# Mutating a nanobody against a Clostridium DUF3343 protein

The starting design is a 123-residue nanobody (VHH) set against a helical face and the neighbouring strands of a DUF3343 domain-containing protein from Clostridium. All structures and binding outcomes here come from computation, not experiment.

Target sequence: MNYYIIVFKNTLDAMTAENNLLKEEIEFKMMPTPTVITQSCGLCVRIENKEYVEKIISESIINYKKIYIKTESGYNQIN

Starting nanobody: QVQLVETGGGLVQAGGSLRLSCVASGGISRIAIMGWFRQAPGKERDFVAGIEWSTGTPYYQDSVKGRFTISRDNAKNTVYLQMNSLKPEDTAVYYCKAMAYYRDNPDEIFSVWGRGTLVTVSS

Predicted structure:
């Protein structure tokens, strides 16, 4: 049950990211940033599909701070 | 259903001011962020300003910094945009956006848009 979360440095980046992901027809959900992840905007993007995450990175679709994978052991940074 | 209603748009001369208001109604319980976007004819909808609800921390697009001020009234679920020193390039439909937690599923955020309010700045 692995999924990815993308965190932002500020509200501007989080709000604009939602709009850009919708335009690209990328499946995602907005969620509260997990409390274990500090020094980030309180909203993050959750994505299940690894290929969409790869597209986001390669095409610079959104202005993110960091990307994590959620596993049974917790959140591990992958950028 | 959650609804956003914008008011305060209109026609104003360059250098003038307008104050936009956006009221969230229909059972919105926990706002995370509210903000403003604008769309000029033939352009994409662009971010203008946002406010993080719990902290009141404002964020602005560079082109409006120093001219626009975002604020909120927590008790009324209302966000305001004070627009000063307006320029013709500020002409657009201004849309309110809210992002909030689901009451029944707090691990998920939903977003909603208002219908927009037209701002026309004449030279």
């Amino acid at each position: 049950m692995n999924y990815y979360i993308i965190v932002f440095k500020n509200t501007l980046d989080a709000m604009t990211a939602e709009n850009n992901l919708l335009k690209e027809e990328i499946e995602f959900k907005m969620m509260p940033t997990p409390t274990v992840i500090t020094q980030s905007c309180g909203l993050c993007v959750r994505i299940e599909n690894k290929e969409y995450v790869e597209k986001i990175i390669s095409e610079s679709i959104i202005n993110y701070k960091k990307i994590y994978i959620k596993t049974e052991s917790g959140y591990n940074q992958i950028n | 259903q959650v609804q956003l209603v914008e008011t305060g748009g209109g026609l104003v001369q360059a250098g003038g001011s307008l104050r936009l208001s956006c009221v969230a109604s229909g059972g919105i319980s926990r706002i995370a962020i509210m903000g403003w976007f604008r769309q000029a004819p033939g352009k994409e909808r662009d971010f203008v300003a946002g406010i993080e609800w719990s902290t009141g921390t404002p964020y602005y697009q560079d082109s409006v910094k120093g001219r626009f001020t975002i604020s909120r009234d927590n008790a009324k679920n209302t966000v305001y945009l004070q627009m000063n020193s307006l320029k013709p390039e500020d002409t657009a439909v201004y849309y309110c956006k809210a992002m909030a937690y689901y009451r029944d599923n707090p691990d998920e955020i939903f977003s909603v848009w208002g219908r927009g309010t037209l701002v026309t700045v004449s030279s």

Numbering runs sequentially along each chain, without an antibody scheme. The binder's I33 (CDR1), M99 and I109 (both CDR3) cover a hydrophobic patch that includes target M15, M30 and L43, while its Y101 rests on target P32. Binder K97 forms a salt bridge and S111 a hydrogen bond with target E18. Framework residues F37 and F47 lie along the helical face, E44 pairs with target K23, and CDR2's Y59 covers target N10, T11 and L12.

Each step is compared with the working design, the best so far, and mutations carry forward only when they improve on it.

## Step 1: I31->L

The interaction between the target and the I31->L variant is predicted to be essentially unaffected. Neither side chain at this CDR1 position holds a steady contact with the target, so the swap has little to act on.

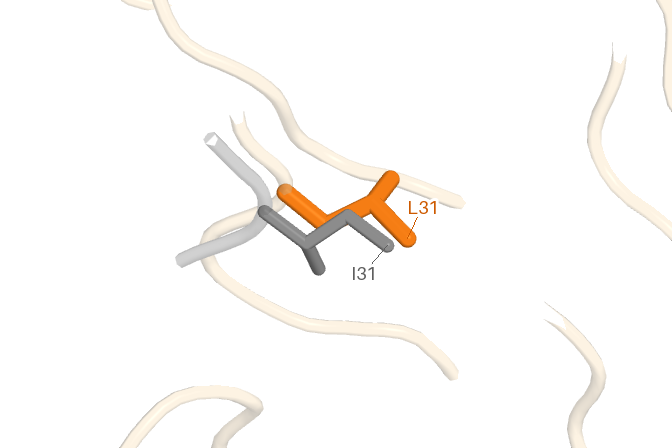
Binder mutation I31->L has no target residue close enough to draw; close-ups show the old side chain gray, the new one orange and target residues blue. Each close-up shows one of several predicted models, with close polar atoms joined by dashes; the text goes by what most predictions agree on, which may be fewer bonds.

## Step 2: G35->L

For predicted binding, G35->L is very harmful. The CDR1 glycine only grazes target M15. Leucine packs against it, but binder I33 and F37 lose their own hold on M15, and A32 leaves target L43. The added bulk probably crowds a space that the methionine already fills.

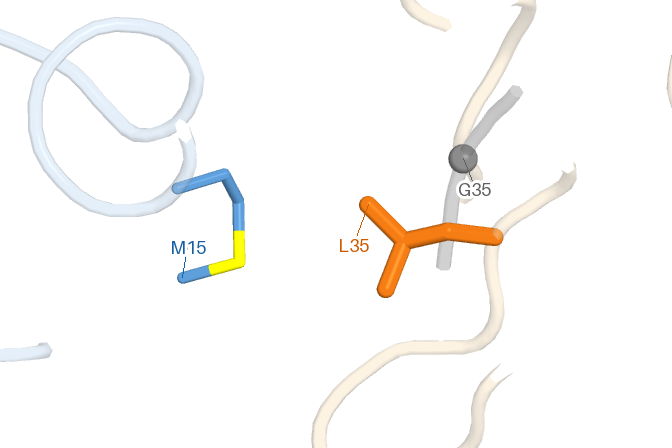
G35->L beside target M15.

## Step 3: I33->V/E108->Y

The I33->V/E108->Y variant is expected to engage the target about as strongly as the working design. Valine keeps target T11 and M15 but no longer reaches L43. In CDR3, where glutamate made only glancing contact, tyrosine packs on target K29 and hydrogen-bonds to R46. The changes may offset each other, or both may matter little.

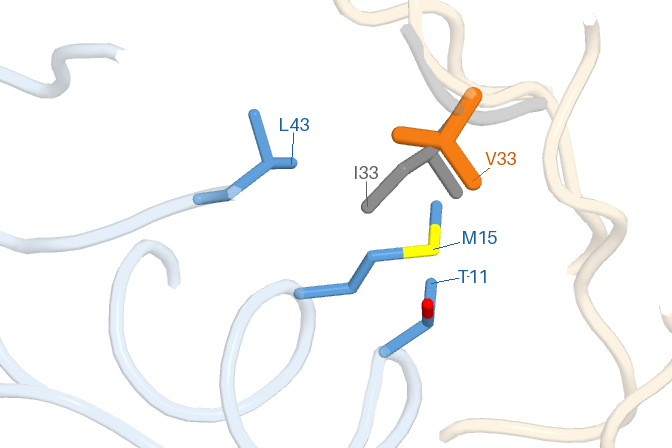
I33->V with target T11, M15 and L43.

## Step 4: I33->Y/Y59->W

Following I33->Y/Y59->W, the binder is predicted to bind far less tightly. Both positions originally pack around target T11, and the variant cannot be placed reliably. Two enlarged side chains may overfill this area, though neither can be blamed individually.

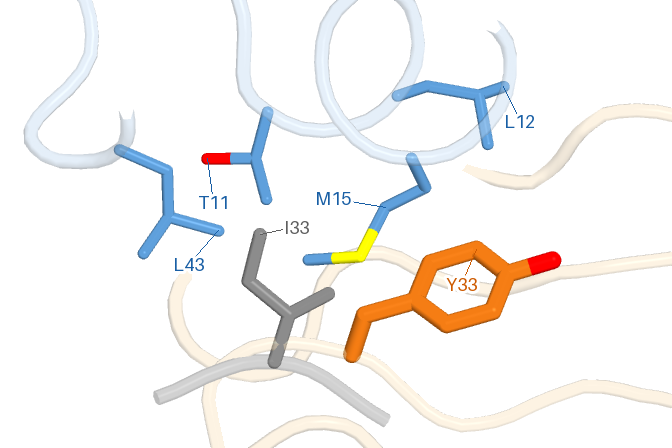
I33->Y with target T11, L12, M15 and L43.

## Step 5: M99->F

The modelled interaction is largely unaffected by M99->F. Phenylalanine meets the same target residues as methionine: M15, E18, M30 and L43. A few neighbouring contacts lapse, but this hydrophobic site seems to accommodate a ring.

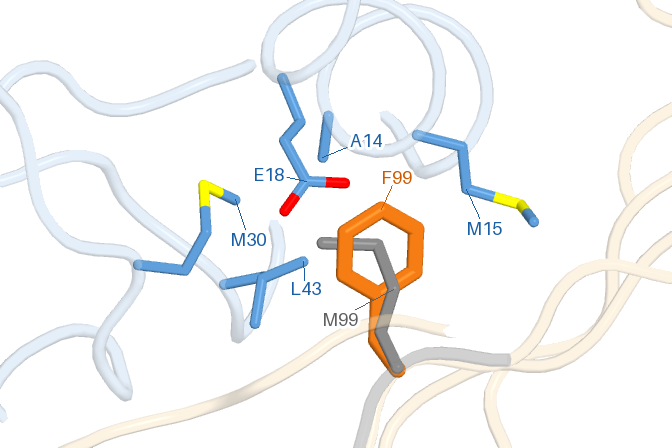
M99->F among target A14, M15, E18, M30 and L43.

## Step 6: Y59->L/S111->R

For predicted binding, Y59->L/S111->R is harmful. Leucine retains target N10 and L12 but gives up T11. Arginine replaces serine's hydrogen bond to target E18 with a salt bridge and reaches L22, while binder F37 and W113 leave target N19. This pair alone cannot show which mutation is costly.

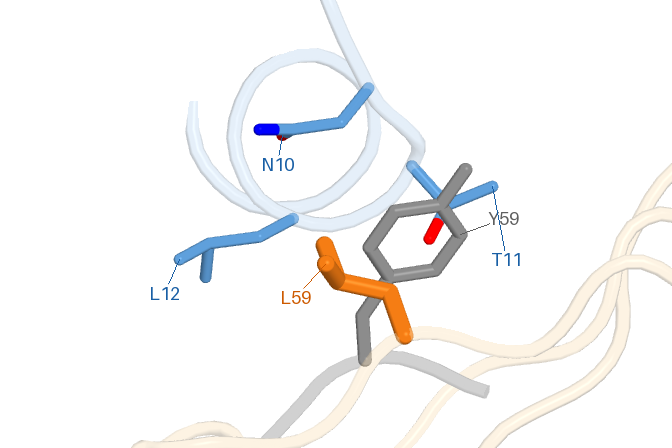
Y59->L with target N10, T11 and L12.

## Step 7: G35->K/D107->N

The G35->K/D107->N variant is expected to engage the target far less strongly than the working design. Glycine lay just beside target M15, and the CDR3 aspartate skimmed M30, M31 and P32; the variant has no dependable pose. Given step 2, lysine in the tight space is the likelier cause, although it is not isolated.

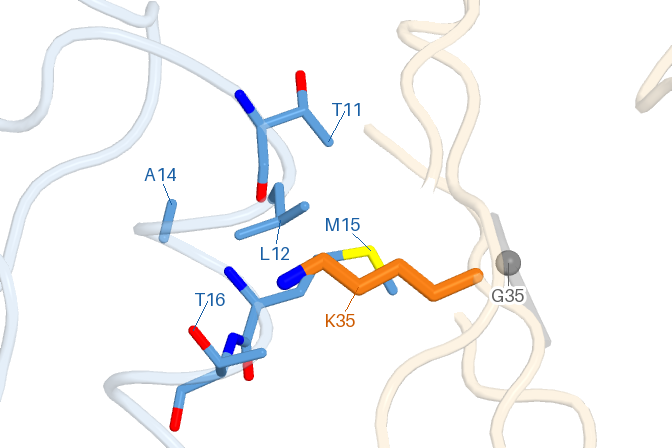
G35->K, laid onto the earlier design's pose, with target T11, L12, A14, M15 and T16.

## Step 8: I33->V/M99->H

Following I33->V/M99->H, the binder is predicted to bind about as tightly as before. Valine again drops target L43, and histidine keeps M15, E18 and L43 while losing M30. Both keep M15 covered, which may be enough.

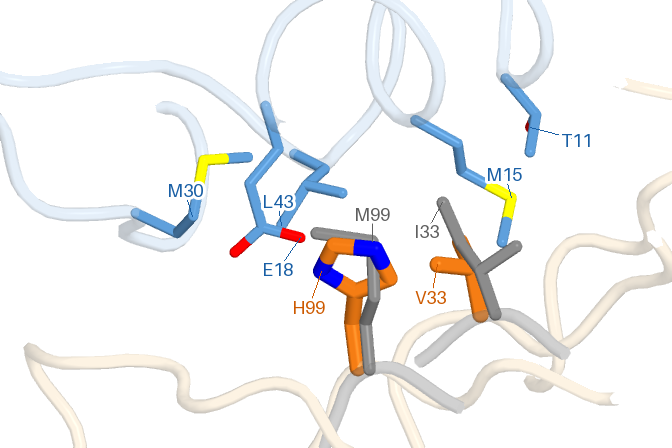
M99->H and I33->V with target T11, M15, E18, M30 and L43.

## Step 9: S111->R

The modelled interaction suffers with S111->R alone. Arginine again trades the hydrogen bond for a salt bridge to target E18 and packs on L22, so the contacts do not explain the decline. Binder K97 already pairs with E18, and a second long cation may be hard to accommodate. This mutation could account for step 6.

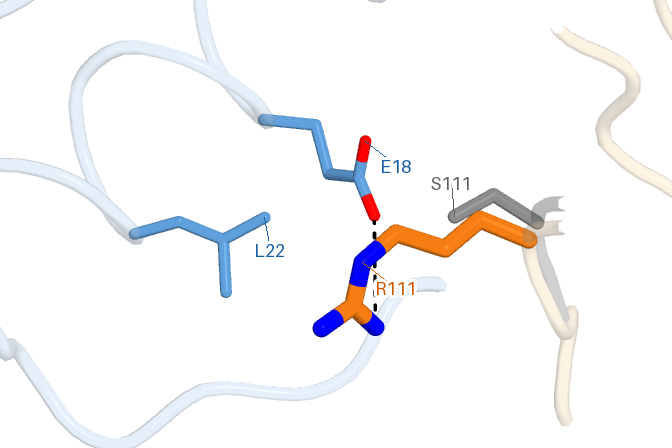
S111->R with target E18 and L22.

## Step 10: G50->K/P106->Y

For predicted binding, G50->K/P106->Y is severely harmful. The CDR2 glycine had no lasting target contact, and the CDR3 proline only brushed target P32. No convincing pose emerges for the variant. Lysine may crowd the hydrophobic helix face, or losing proline may reshape CDR3.

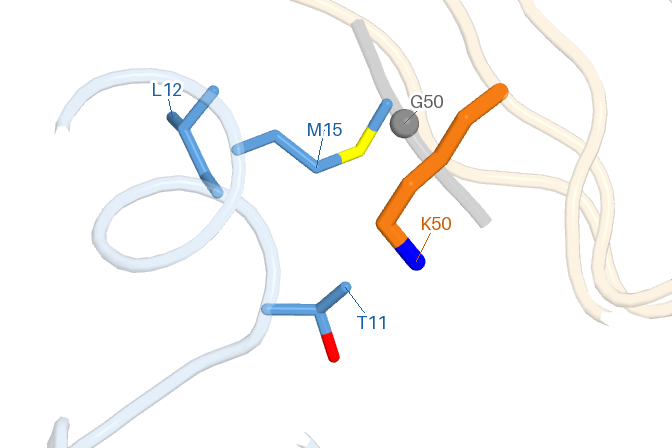
G50->K with target T11, L12 and M15.

## Step 11: I33->T/S111->K

The I33->T/S111->K variant is expected to engage the target much less strongly than the working design. Threonine keeps target T11 and M15 but loses L43, and lysine forms a salt bridge with E18. Valine lost L43 without evident cost, so threonine's polarity, the extra cation or both are likelier explanations.

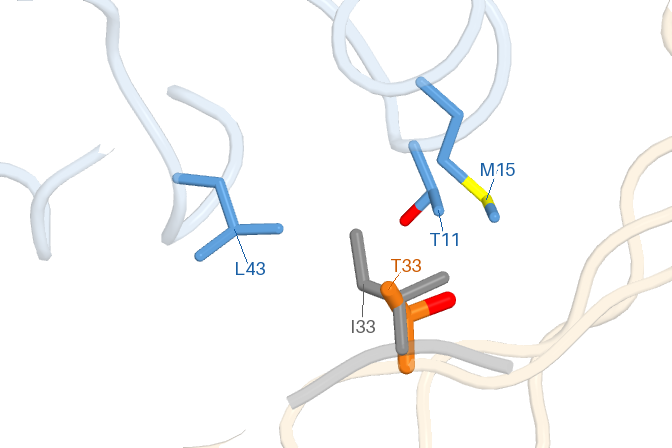
I33->T with target T11, M15 and L43.

## Step 12: S111->N

Following S111->N, predicted binding is about as tight as the working design's. Asparagine preserves the hydrogen bond to target E18, suggesting that a compact neutral donor suffices. Elsewhere, binder R45 replaces K97 in hydrogen-bonding to target N19, and binder Y59 leaves target N10 and T11.

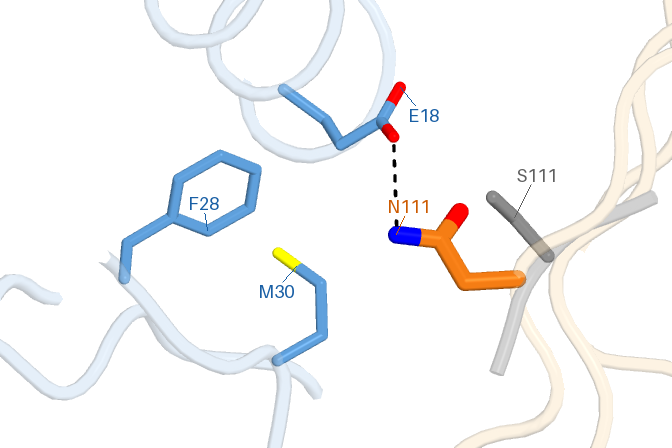
S111->N with target E18, F28 and M30.

## Step 13: E52->Y

The modelled interaction is essentially unaffected by E52->Y. The CDR2 glutamate hardly reaches target T11, whereas tyrosine packs on T11 and G42. Binder F37 loses target N19, and the added packing brings no net gain.

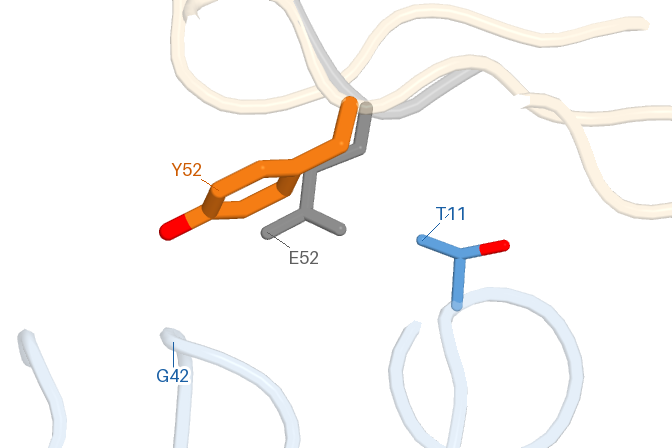
E52->Y with target T11 and G42.

## Step 14: G35->E

For predicted binding, G35->E is harmful. Glutamate presses on target M15, which glycine only skirted, and brings a like charge near target E18. Binder F37 loses target M15 and N19. Repulsion may contribute, but crowding better fits the declines with leucine, lysine and glutamate alike.

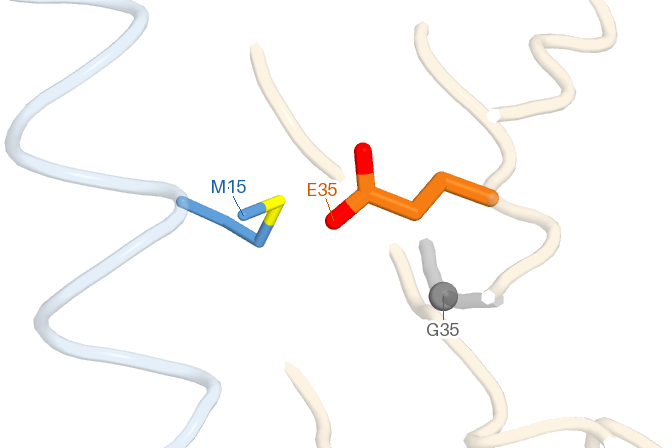
G35->E beside target M15.

## Step 15: T55->S/Y101->V

The T55->S/Y101->V variant is expected to engage the target more strongly than the working design, and replaces it. CDR2 position 55 has no steady contact either way, and valine gives up tyrosine's packing on target P32. Binder F47 gains target M15, and binder E52 takes over target T11 from Y59. A subtle reseating may help, but neither mutation can take the credit alone.

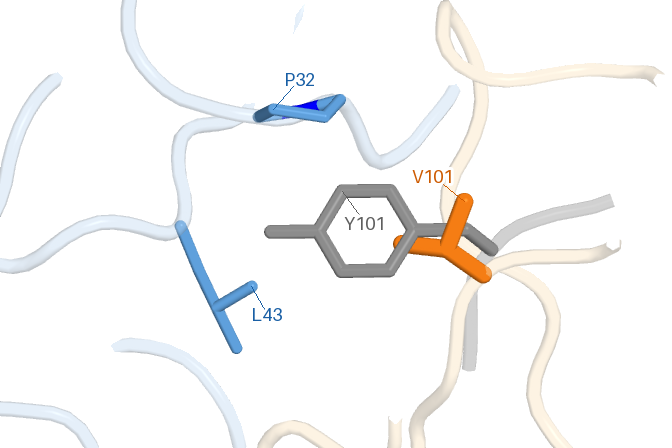
Y101->V with target P32 and L43.

## Step 16: A100->G

Following A100->G, the binder is predicted to bind more tightly, and this becomes the working design. Neither residue contacts the target steadily. Binder I33 gains target L12, while the hydrogen bonds from binder K97 to target N19 and between the backbones of binder I109 and target M30 disappear. These contacts do not explain the gain; glycine's flexibility may let CDR3 settle more comfortably.

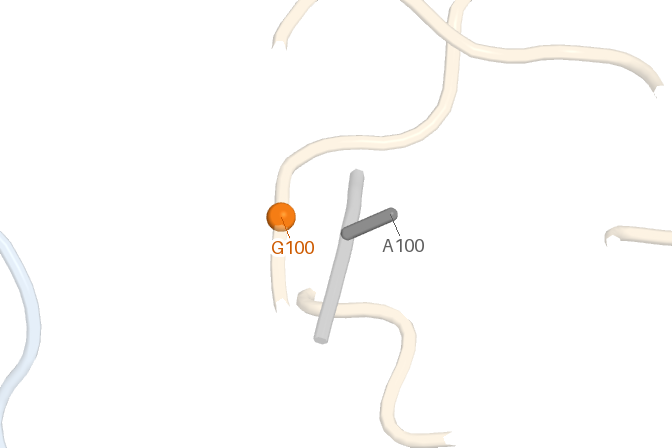
A100->G, with no target residue close enough to draw.

## Step 17: Y59->S/I109->R

The modelled interaction suffers badly with Y59->S/I109->R. Serine exchanges packing on target L12 for a hydrogen bond to T11. Arginine contacts target K29 and M30, abandoning isoleucine's cover of M31, P32 and L43, and the binder shifts position. Losing hydrophobic cover at both sites is a plausible cause.

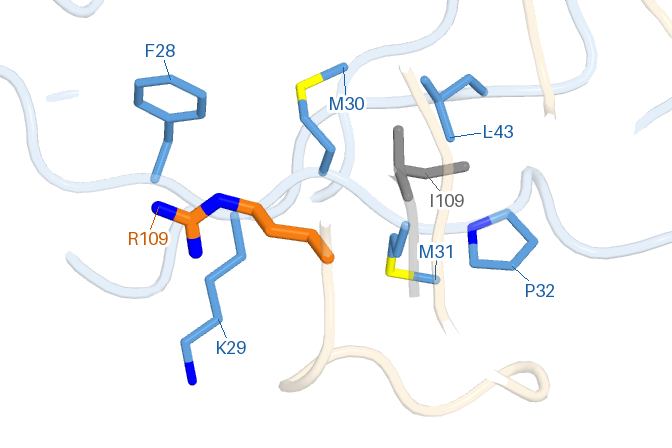
I109->R with target F28, K29, M30, M31, P32 and L43.

## Step 18: Y59->H/S111->N

For predicted binding, Y59->H/S111->N is very harmful. Histidine still packs on target L12 and asparagine still hydrogen-bonds to E18; only binder E52's contact with target T11 goes, which hardly explains so large a drop. Suspicion falls on histidine because asparagine was tolerated in step 12, though on a different background.

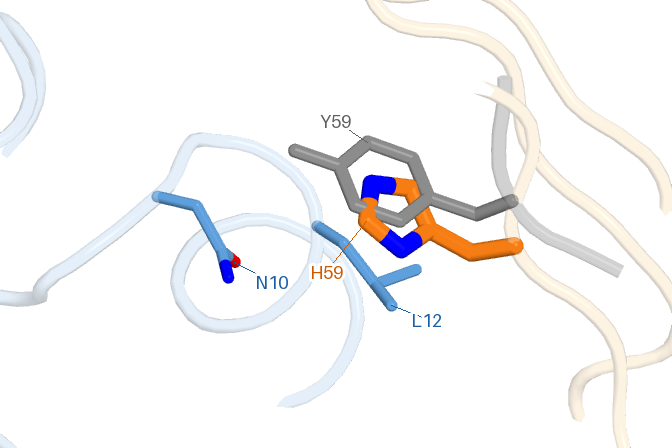
Y59->H with target N10 and L12.

## Step 19: V101->Y

The V101->Y variant is expected to engage the target more strongly than the working design, and is kept. Valine had no steady contact. The restored tyrosine packs on target P32 and L43 and hydrogen-bonds to the backbone of G42, more than it did originally. G100 may help position the ring, and the gain in step 15 probably did not depend on valine.

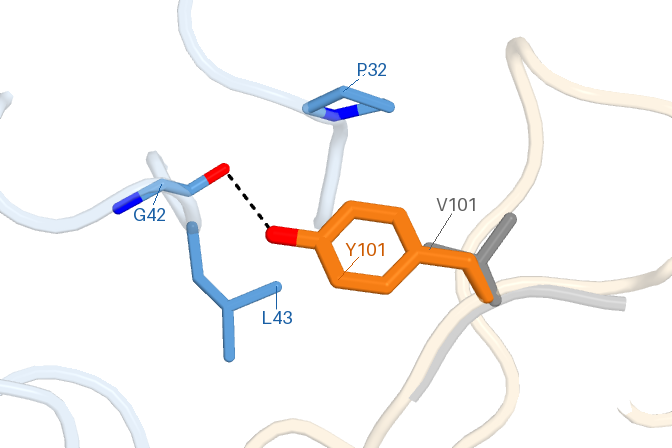
V101->Y with target P32, G42 and L43.

## The resulting design

The best design comes from step 19 and differs from the start only by T55->S/A100->G. It is predicted to bind far better, with a confidently modelled interface. Neither changed residue makes a steady target contact, so their effect is presumably indirect.

Final sequence: QVQLVETGGGLVQAGGSLRLSCVASGGISRIAIMGWFRQAPGKERDFVAGIEWSSGTPYYQDSVKGRFTISRDNAKNTVYLQMNSLKPEDTAVYYCKAMGYYRDNPDEIFSVWGRGTLVTVSS

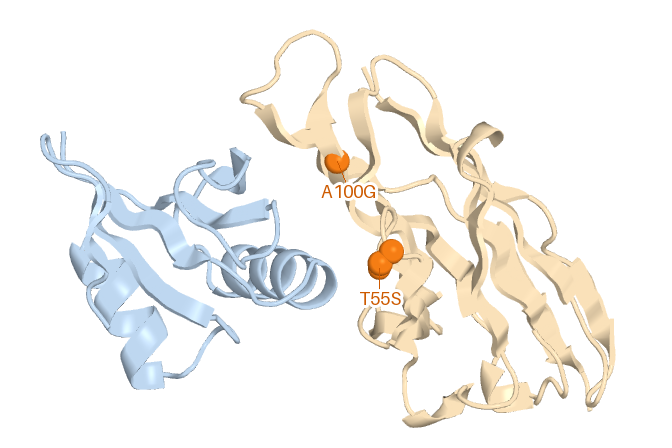
The whole final complex, with the target pale blue, the binder pale orange and side chains that differ from the start as orange spheres.

## What this target wants from a binder

The predictions favor hydrophobic cover over target L12, M15, M30, P32 and L43, supplied by binder I33, F37, F47, Y59, M99, Y101 and I109. Position 33 tolerates valine, and 99 accepts phenylalanine or histidine. Glycine is favored at 100, followed by a tyrosine that can both pack and hydrogen-bond. Y59 and I109 are safest retained, although they were only changed in pairs.

For polar contacts, the favored design pairs binder E44 with target K23 and binder K97 with target E18, alongside a small neutral donor at 111. Long cations at 111 and anything tried in place of binder G35 are disfavored. Paired mutations also suggest caution with bulk at 50 and with a large or polar residue at 33. Leaving room for target M15 appears to matter more than adding contacts to it.